Engineer: The surface in question, on a DUF306 domain-containing protein, spans several strands, their neighboring loops and a short helix. The binder is a nanobody, numbered sequentially along its chain.

Target: MKTIIFVMLFSVSALTACNMRKHDQSAQKLTGQWELNYITGPRIAFNGLYPNAKPIINFKENPEEINGNTSCNGFSCKLTIDGNKMTIAEPGPMTMRYCEGGGEKVFLDMLKKVNAYEVKENTLTMLQGDLPLMRFTKK

Starting nanobody: QVQLQESGGGLVQAGGSLRLSCAASGSIGDIYEYGWYRQAPGKQREFVAISWDDYDYYAGSVKGRFTISRDNAKNTVYLQMNSLEPEDTAVYYCNVEDDDGDYWGQGTQVTVSA

Backbone model:
């Protein structure tokens, strides 16, 4: 829709069409289920944070929300995507089952820092500026 | 037990180059997840370069000047630092991670004189 409008301004601009295509391509690559396999921050090895289950994020087509599991509890967050920019809101109210090891808090705290992403093949990287915060593998 | 030892730091004039090495010893497998961080006096530690399965990420201030690499035959990771600037002066730390641990070196001083 917007791409057609930008293309209709093409007697004037090809840049709009390229931008819209890049945006669509990037967001479409997010669709699916992603399992965390790296998280920066605490000086505890990944397997120490997530000894049993690993955090999982699900993206729907044209996502305005993500859902998944923190390794312990299910969660949902509002999602905003603009090109390679990504913002994940605080989760809504959720049941707080006690979870040993602190992996859930580390994961949720890290989601709040995310402001960008990239997808290369089956790897999703969530970033804060240039700093990679989390890496996921597509399931 | 895995231990990391950095080397290759020192004093260099602006515009010069250094190569930092970080040798891993002990029970460690091949290195695929590693990075370099730095801390200048009175500042927080900041990331310099990170490699995850040969996807390399650099801080904006060092892109194009620094290159991260590894040699698994020697269990060693490197940071090639070119076109050094006085603002690169810091203690540099290597980090290596595997499935069982997150390991850090003790640091090596890099001083860049104007």
């Amino acid at each position: 829709m917007k791409t057609i409008i930008f293309v209709m301004l093409f007697s004037v601009s090809a840049l709009t069409a390229c931008n819209m295509r890049k945006h669509d391509q990037s967001a479409q690559k997010l669709t699916g289920q992603w399992e965390l396999n790296y998280i920066t921050g605490p000086r505890i090895a990944f397997n120490g944070l997530y000894p049993n289950a690993k955090p999982i994020i699900n993206f729907k087509e044209n996502p305005e929300e993500i859902n998944g599991n923190t390794s312990c509890n299910g969660f949902s967050c509002k999602l905003t995507i603009d090109g390679n920019k990504m913002t994940i809101a605080e989760p809504g109210p959720m049941t707080m089952r006690y979870c040993e090891g602190g992996g859930e808090k580390v994961f949720l705290d890290m989601l709040k820092k995310v402001n960008a992403y990239e997808v290369k093949e089956n790897t999703l990287t969530m970033l804060q500026g240039d700093l990679p915060l989390m890496r996921f593998t597509k399931k | 037990q895995v231990q990391l030892q950095e080397s290759g730091g020192g004093l260099v004039q602006a515009g010069g180059s250094l190569r930092l090495s970080c040798a891993a010893s002990g029970s460690i497998g091949d290195i695929y997840e590693y990075g370099w961080y730095r801390q200048a006096p009175g500042k927080q530690r900041e990331f310099v370069a990170i490699s995850w399965d040969d996807y390399d990420y650099y801080a904006g201030s060092v892109k194009g000047r620094f290159t991260i690499s590894r040699d698994n035959a020697k269990n060693t990771v490197y940071l090639q630092m070119n076109s050094l600037e006085p603002e690169d002066t810091a203690v540099y730390y290597c980090n290596v991670e595997d499935d069982d641990g997150d390991y850090w070196g003790q640091g090596t001083q890099v001083t860049v004189s104007a």

Analyst: All structures and binding effects here are predictions, not experimental findings. Each design is compared with the baseline, the best so far.

Engineer: The starting nanobody has no reliable pose, so its contacts are unknown. Is Y55R+Y57F+A59Y, in CDR2, worth pursuing?

Analyst: No, it is predicted to bind worse. It also lacks a reliable pose, so contacts cannot explain why.

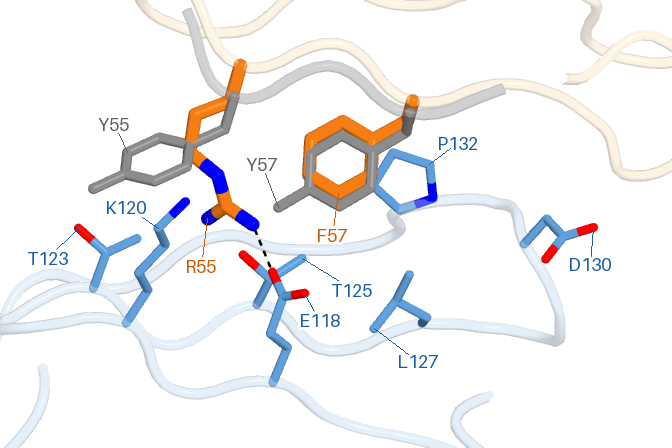
Y57F and Y55R near target E118, K120 and P132, with old side chains gray, new ones orange and target residues blue. The close-ups each come from a single predicted structure, whose polar contacts are dashed; the text goes by what most predictions agree on, which may be fewer bonds.

Engineer: With D102K in CDR3, again without known contacts, does the nanobody hold on as well?

Analyst: Better, in the prediction, and this becomes the baseline. K102 hydrogen-bonds to the target's P42 backbone and rests against R43, I44 and A45. Removing a negative charge and adding a long donor side chain may suit that loop.

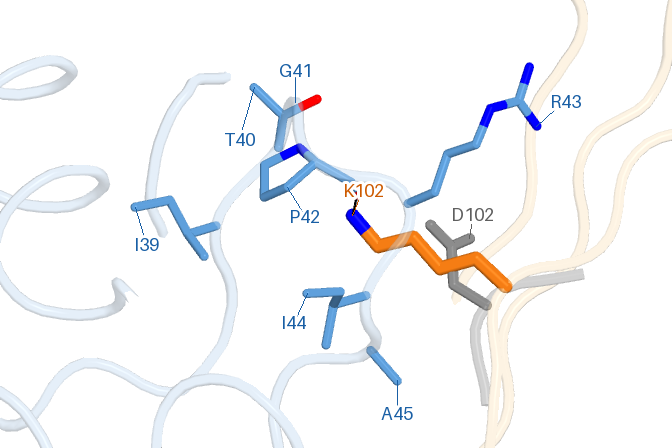
D102K beside target P42, R43, I44 and A45.

Engineer: E97 in CDR3 touches and hydrogen-bonds to target Y38. Is E97Q an improvement?

Analyst: No, a predicted step backward, with no dependable pose. Charged glutamate may accept the tyrosine's hydrogen bond better than neutral glutamine.

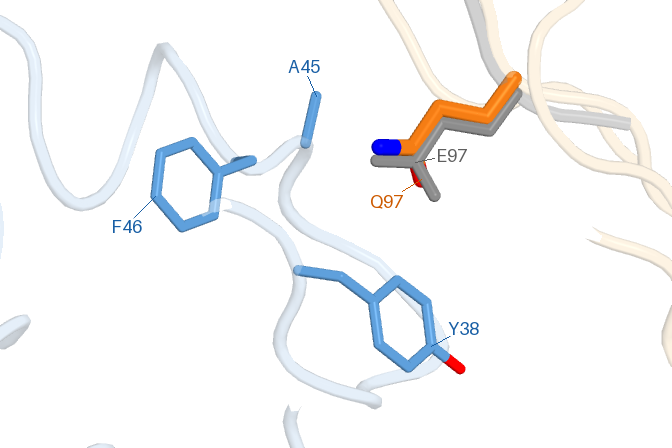
E97Q near target Y38, A45 and F46.

Engineer: Binder Y58 grazes target D130, D98 grazes A45, and K102 holds the P42 loop. Would Y58E+D98N+K102R be preferred?

Analyst: No, the baseline is predicted to bind far better. The pose becomes uncertain, and no single mutation can be blamed.

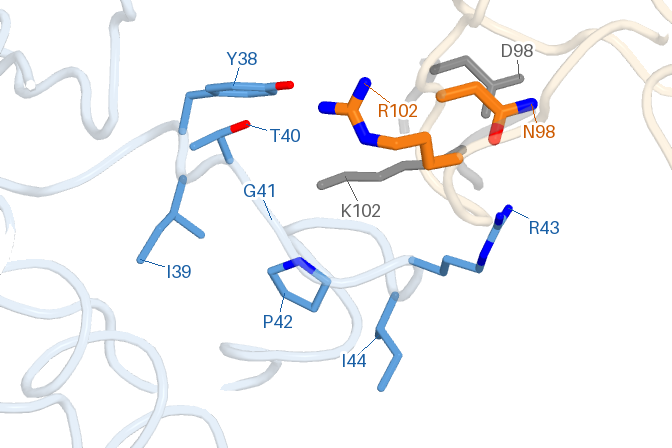
K102R and D98N, laid onto the earlier design's pose, near target Y38, P42 and R43.

Engineer: Does D30S+Y55M+K102D hurt or help? D30 has no stable contact, Y55 lies against target K120 and T123, and K102 bonds to P42.

Analyst: Neither, as modelled, so the baseline stays. M55 keeps T123, D102 only brushes P42 and R43, and binder R45 nears the like-charged target R43. Either lysine is dispensable here or the other mutations compensate.

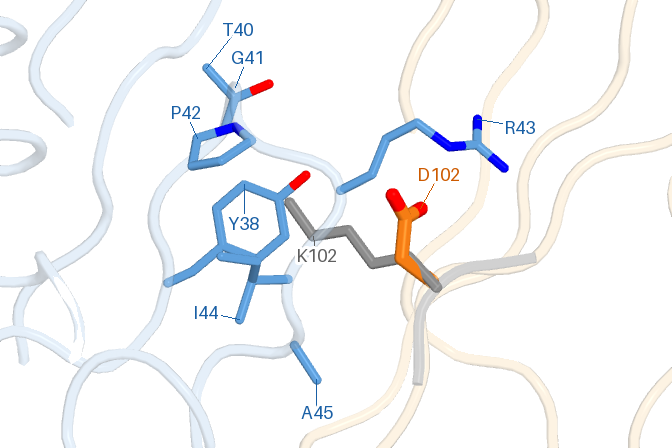
K102D beside target P42 and R43.

Engineer: W52 in CDR2 covers target Y38 and P132 through R135, its backbone bonding to R135. D99 skims A45 and N47, and K102 holds P42. Is W52F+D99E+K102D worth pursuing?

Analyst: No, computed binding is far worse. Without a trustworthy pose, the cause is unclear.

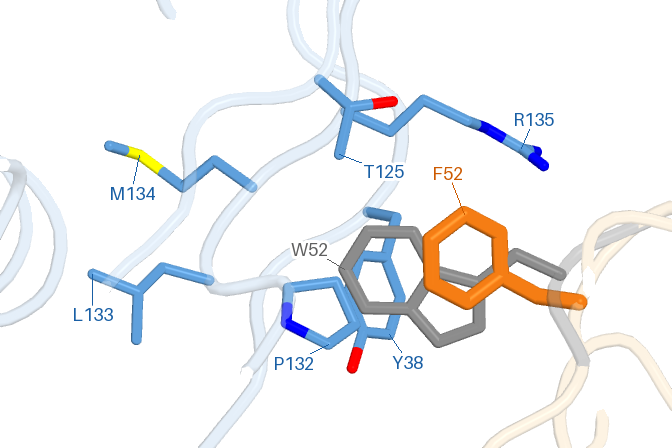
W52F near target Y38, P132 and R135.

Engineer: W52Y+Y58H+A59K replaces that tryptophan and residues grazing target D130. Does it hold on as well?

Analyst: No, it is expected to hold far less well. Again no pose is reliable, and the mutations' effects cannot be separated.

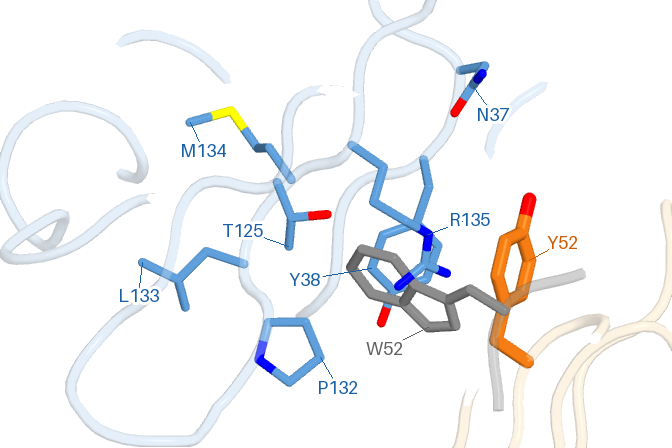
W52Y near target Y38, P132 and R135.

Engineer: Is D53Y+D100N+K102R an improvement? D53 brushes target R135, D100 brushes A45, and K102 bonds to P42.

Analyst: No, a large predicted step backward, without a settled pose. Both designs containing K102R fare badly, but neither isolates it.

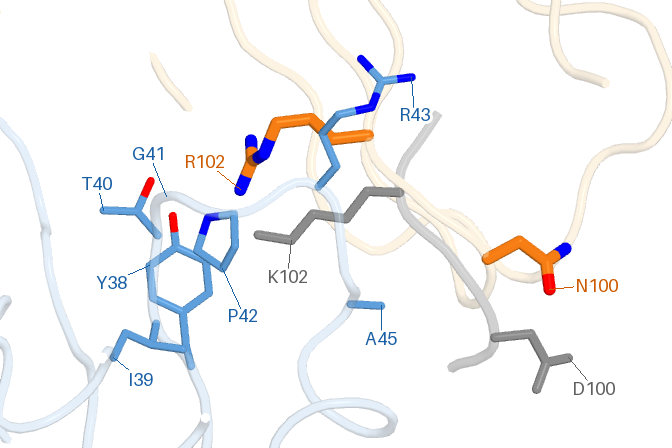
K102R and D100N near target P42, R43 and A45.

Engineer: E33 in CDR1 touches target Y38 and forms a salt bridge with R135. W52 covers Y38 and P132 through R135, and D100 grazes A45. Would E33V+W52F+D100Y be preferred?

Analyst: Yes, it is predicted to bind far better and becomes the baseline. V33 and F52 both meet Y38, F52 keeps P132 and R135, and Y100 only skims A45. Binder D54 now pairs with R135, while binder R45 approaches target R43. Smaller nonpolar side chains may fit better around Y38, though the credit cannot be divided, and W52F also appears in an earlier losing combination.

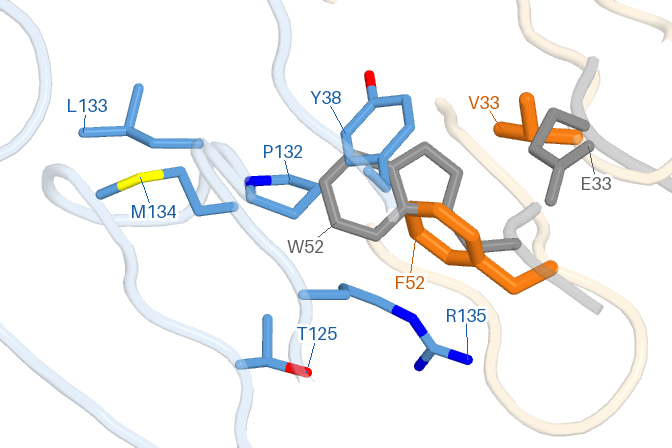
W52F and E33V near target Y38, P132 and R135.

Engineer: Does I28L+Y55G+D99G hurt or help? I28 has no lasting contact, Y55 leans on target K120, and D99's backbone bonds to N47.

Analyst: It helps in the model, and all three mutations carry forward. L28 and G55 make no steady contact, but G99 adds backbone-to-backbone bonding with N47. Binder Y32 now meets Y38, D54 bonds to T123 and Y57 to R135. The R45 approach to target R43 disappears, as do K102's contacts with I39 and I44. The glycines may let the loops settle closer.

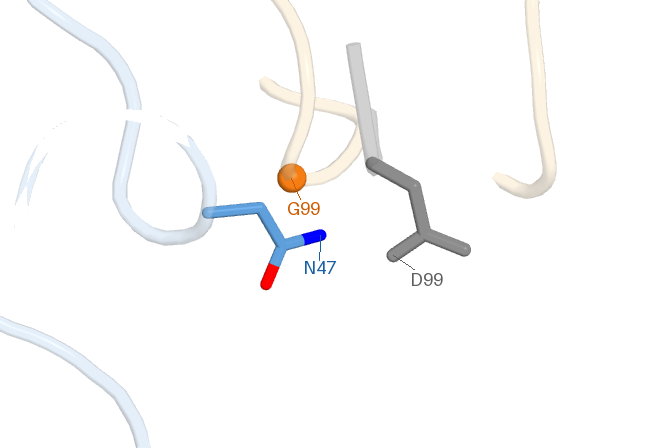
D99G beside target N47.

Engineer: F52 sits against target Y38, P132 and R135. Is F52W alone worth pursuing?

Analyst: No, predicted binding is far worse. Tryptophan adds contact with T125, and binder D53 gains a salt bridge to R135, but Y57 loses its hydrogen bond to R135. The larger ring probably disturbs that arrangement, so added contacts need not mean a better fit.

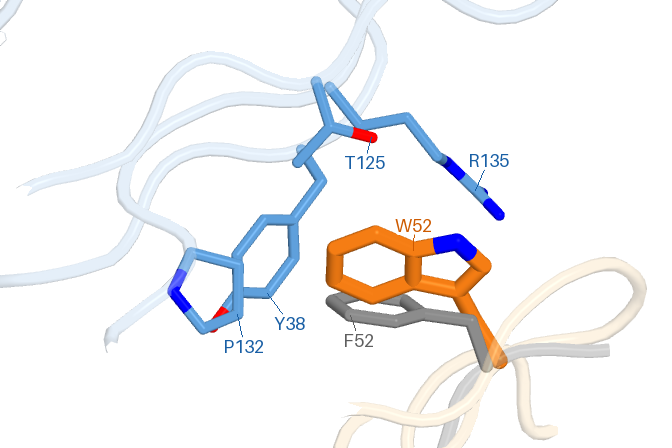
F52W among target Y38, T125, P132 and R135.

Engineer: Y100 rests on target N47 and hydrogen-bonds to it. Does Y100E hold on as well?

Analyst: Yes, about as well by prediction, so Y100 stays. Glutamate keeps both interactions, and K102 regains I44. A polar partner for N47 seems to matter more than a ring.

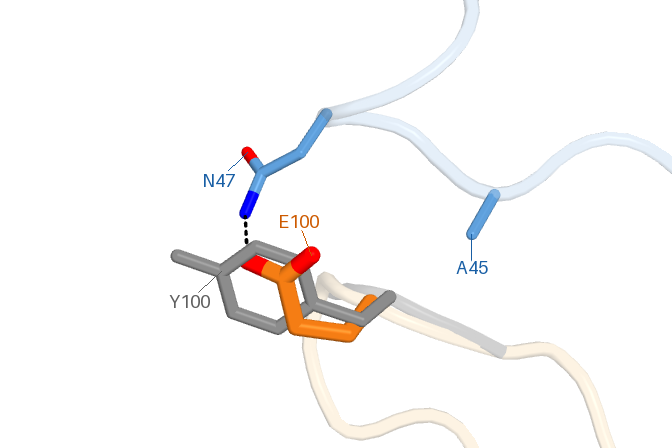
Y100E near target A45 and N47.

Engineer: Is I50P+F52W+Y57R an improvement? I50 touches target P132, and F52 touches Y38, P132 and R135. Y57 bonds to E118, T125 and R135 and lies against L127 and P132.

Analyst: No, it is a large computed step backward, and the pose is no longer dependable. F52W is costly alone, while proline may distort the backbone and arginine may repel R135.

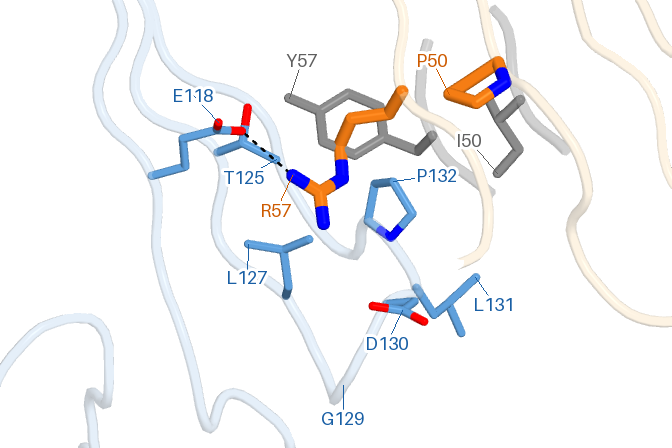
Y57R and I50P near target E118, T125, L127 and P132.

Engineer: Would F52W+Y58F+G99D be preferred? F52 meets target Y38, P132 and R135, Y58 grazes D130, and G99 bonds to N47.

Analyst: No, the baseline is predicted to bind far better. W52 and F58 keep their partners, but D99 merely brushes A45 and N47. K102 gains a bond to I39's backbone, while Y32 leaves Y38, Y100 stops resting on N47, and Y57 again loses its R135 bond. F52W could explain the drop by itself, so G99D's share is uncertain.

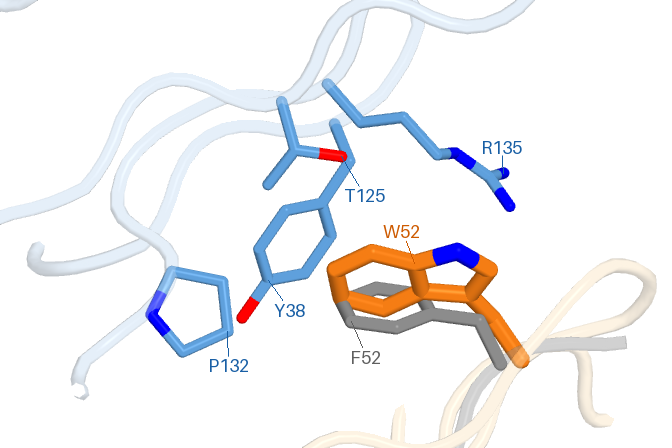
F52W near target Y38, P132 and R135.

Engineer: Y57 bonds to target E118, T125 and R135 and contacts L127 and P132. Does Y57P hurt or help?

Analyst: It hurts predicted binding. Proline keeps only P132, presumably because it lacks tyrosine's reach and hydroxyl.

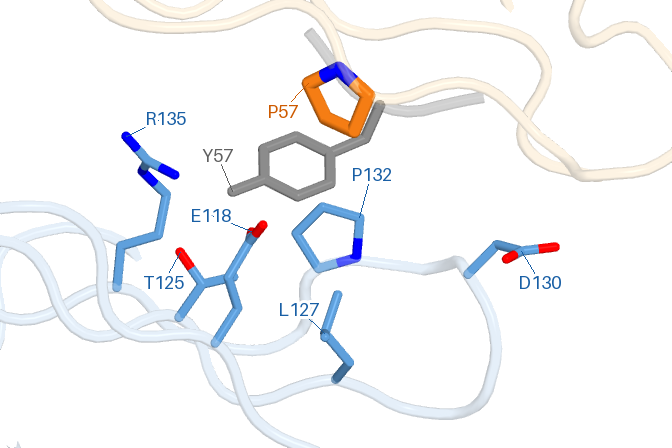
Y57P near target E118, T125, P132 and R135.

Engineer: Y58 skims target D130, Y100 bonds to N47, and K102 bonds to P42's backbone and touches A45. Is Y58N+Y100L+K102S worth pursuing?

Analyst: No, modelled binding is worse. N58 still skims D130, while L100 and S102 make only glancing contact. The lost hydrogen bonds are a plausible cause, since leucine is nonpolar and serine is short.

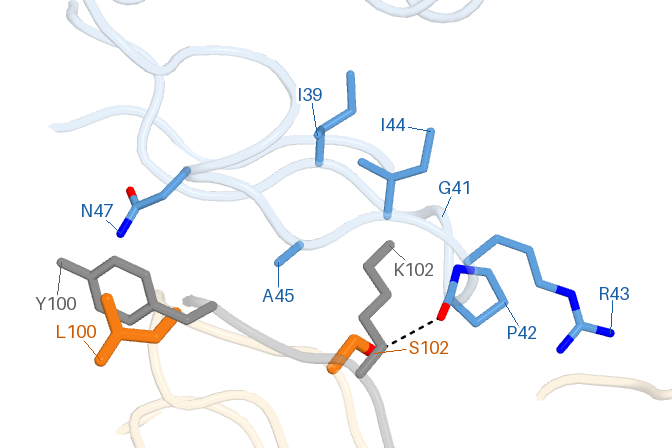
K102S and Y100L near target P42, A45 and N47.

Engineer: Which design is best overall?

Analyst: The one carrying I28L+E33V+W52F+Y55G+D99G+D100Y+D102K. It is predicted to bind far better than the start, with a confidently modelled interface.

Final nanobody: QVQLQESGGGLVQAGGSLRLSCAASGSLGDIYVYGWYRQAPGKQREFVAISFDDGDYYAGSVKGRFTISRDNAKNTVYLQMNSLEPEDTAVYYCNVEDGYGKYWGQGTQVTVSA

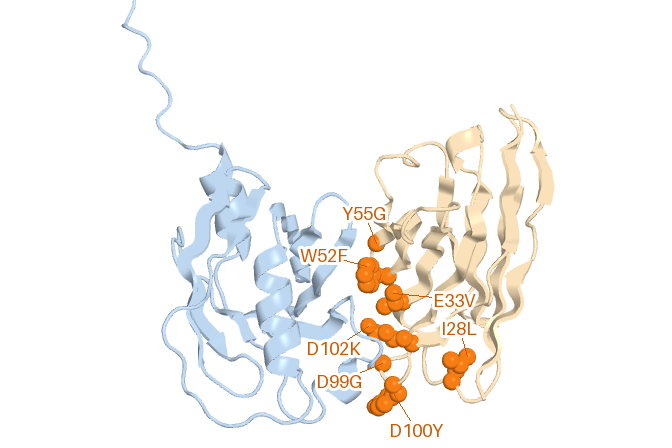
The whole final complex, with the target pale blue, the binder pale orange and side chains that differ from the start as orange spheres.

Engineer: What does this target want from a binder?

Analyst: The predictions favor nonpolar cover for target Y38 and P132, from binder Y32, V33, F47, I50 and F52. They favor tyrosine at 57, bonding to E118, T125 and R135, and an acid at 54 pairing with R135. Framework G60 and K63 engage D130, though neither is varied.

In CDR3, they favor glycine at 99 against N47, a hydrogen-bonding tyrosine or glutamate at 100, and, less certainly, lysine at 102 reaching the P42 backbone. They argue against tryptophan at 52 in this final setting, proline at 57 and, from an earlier baseline, glutamine at 97.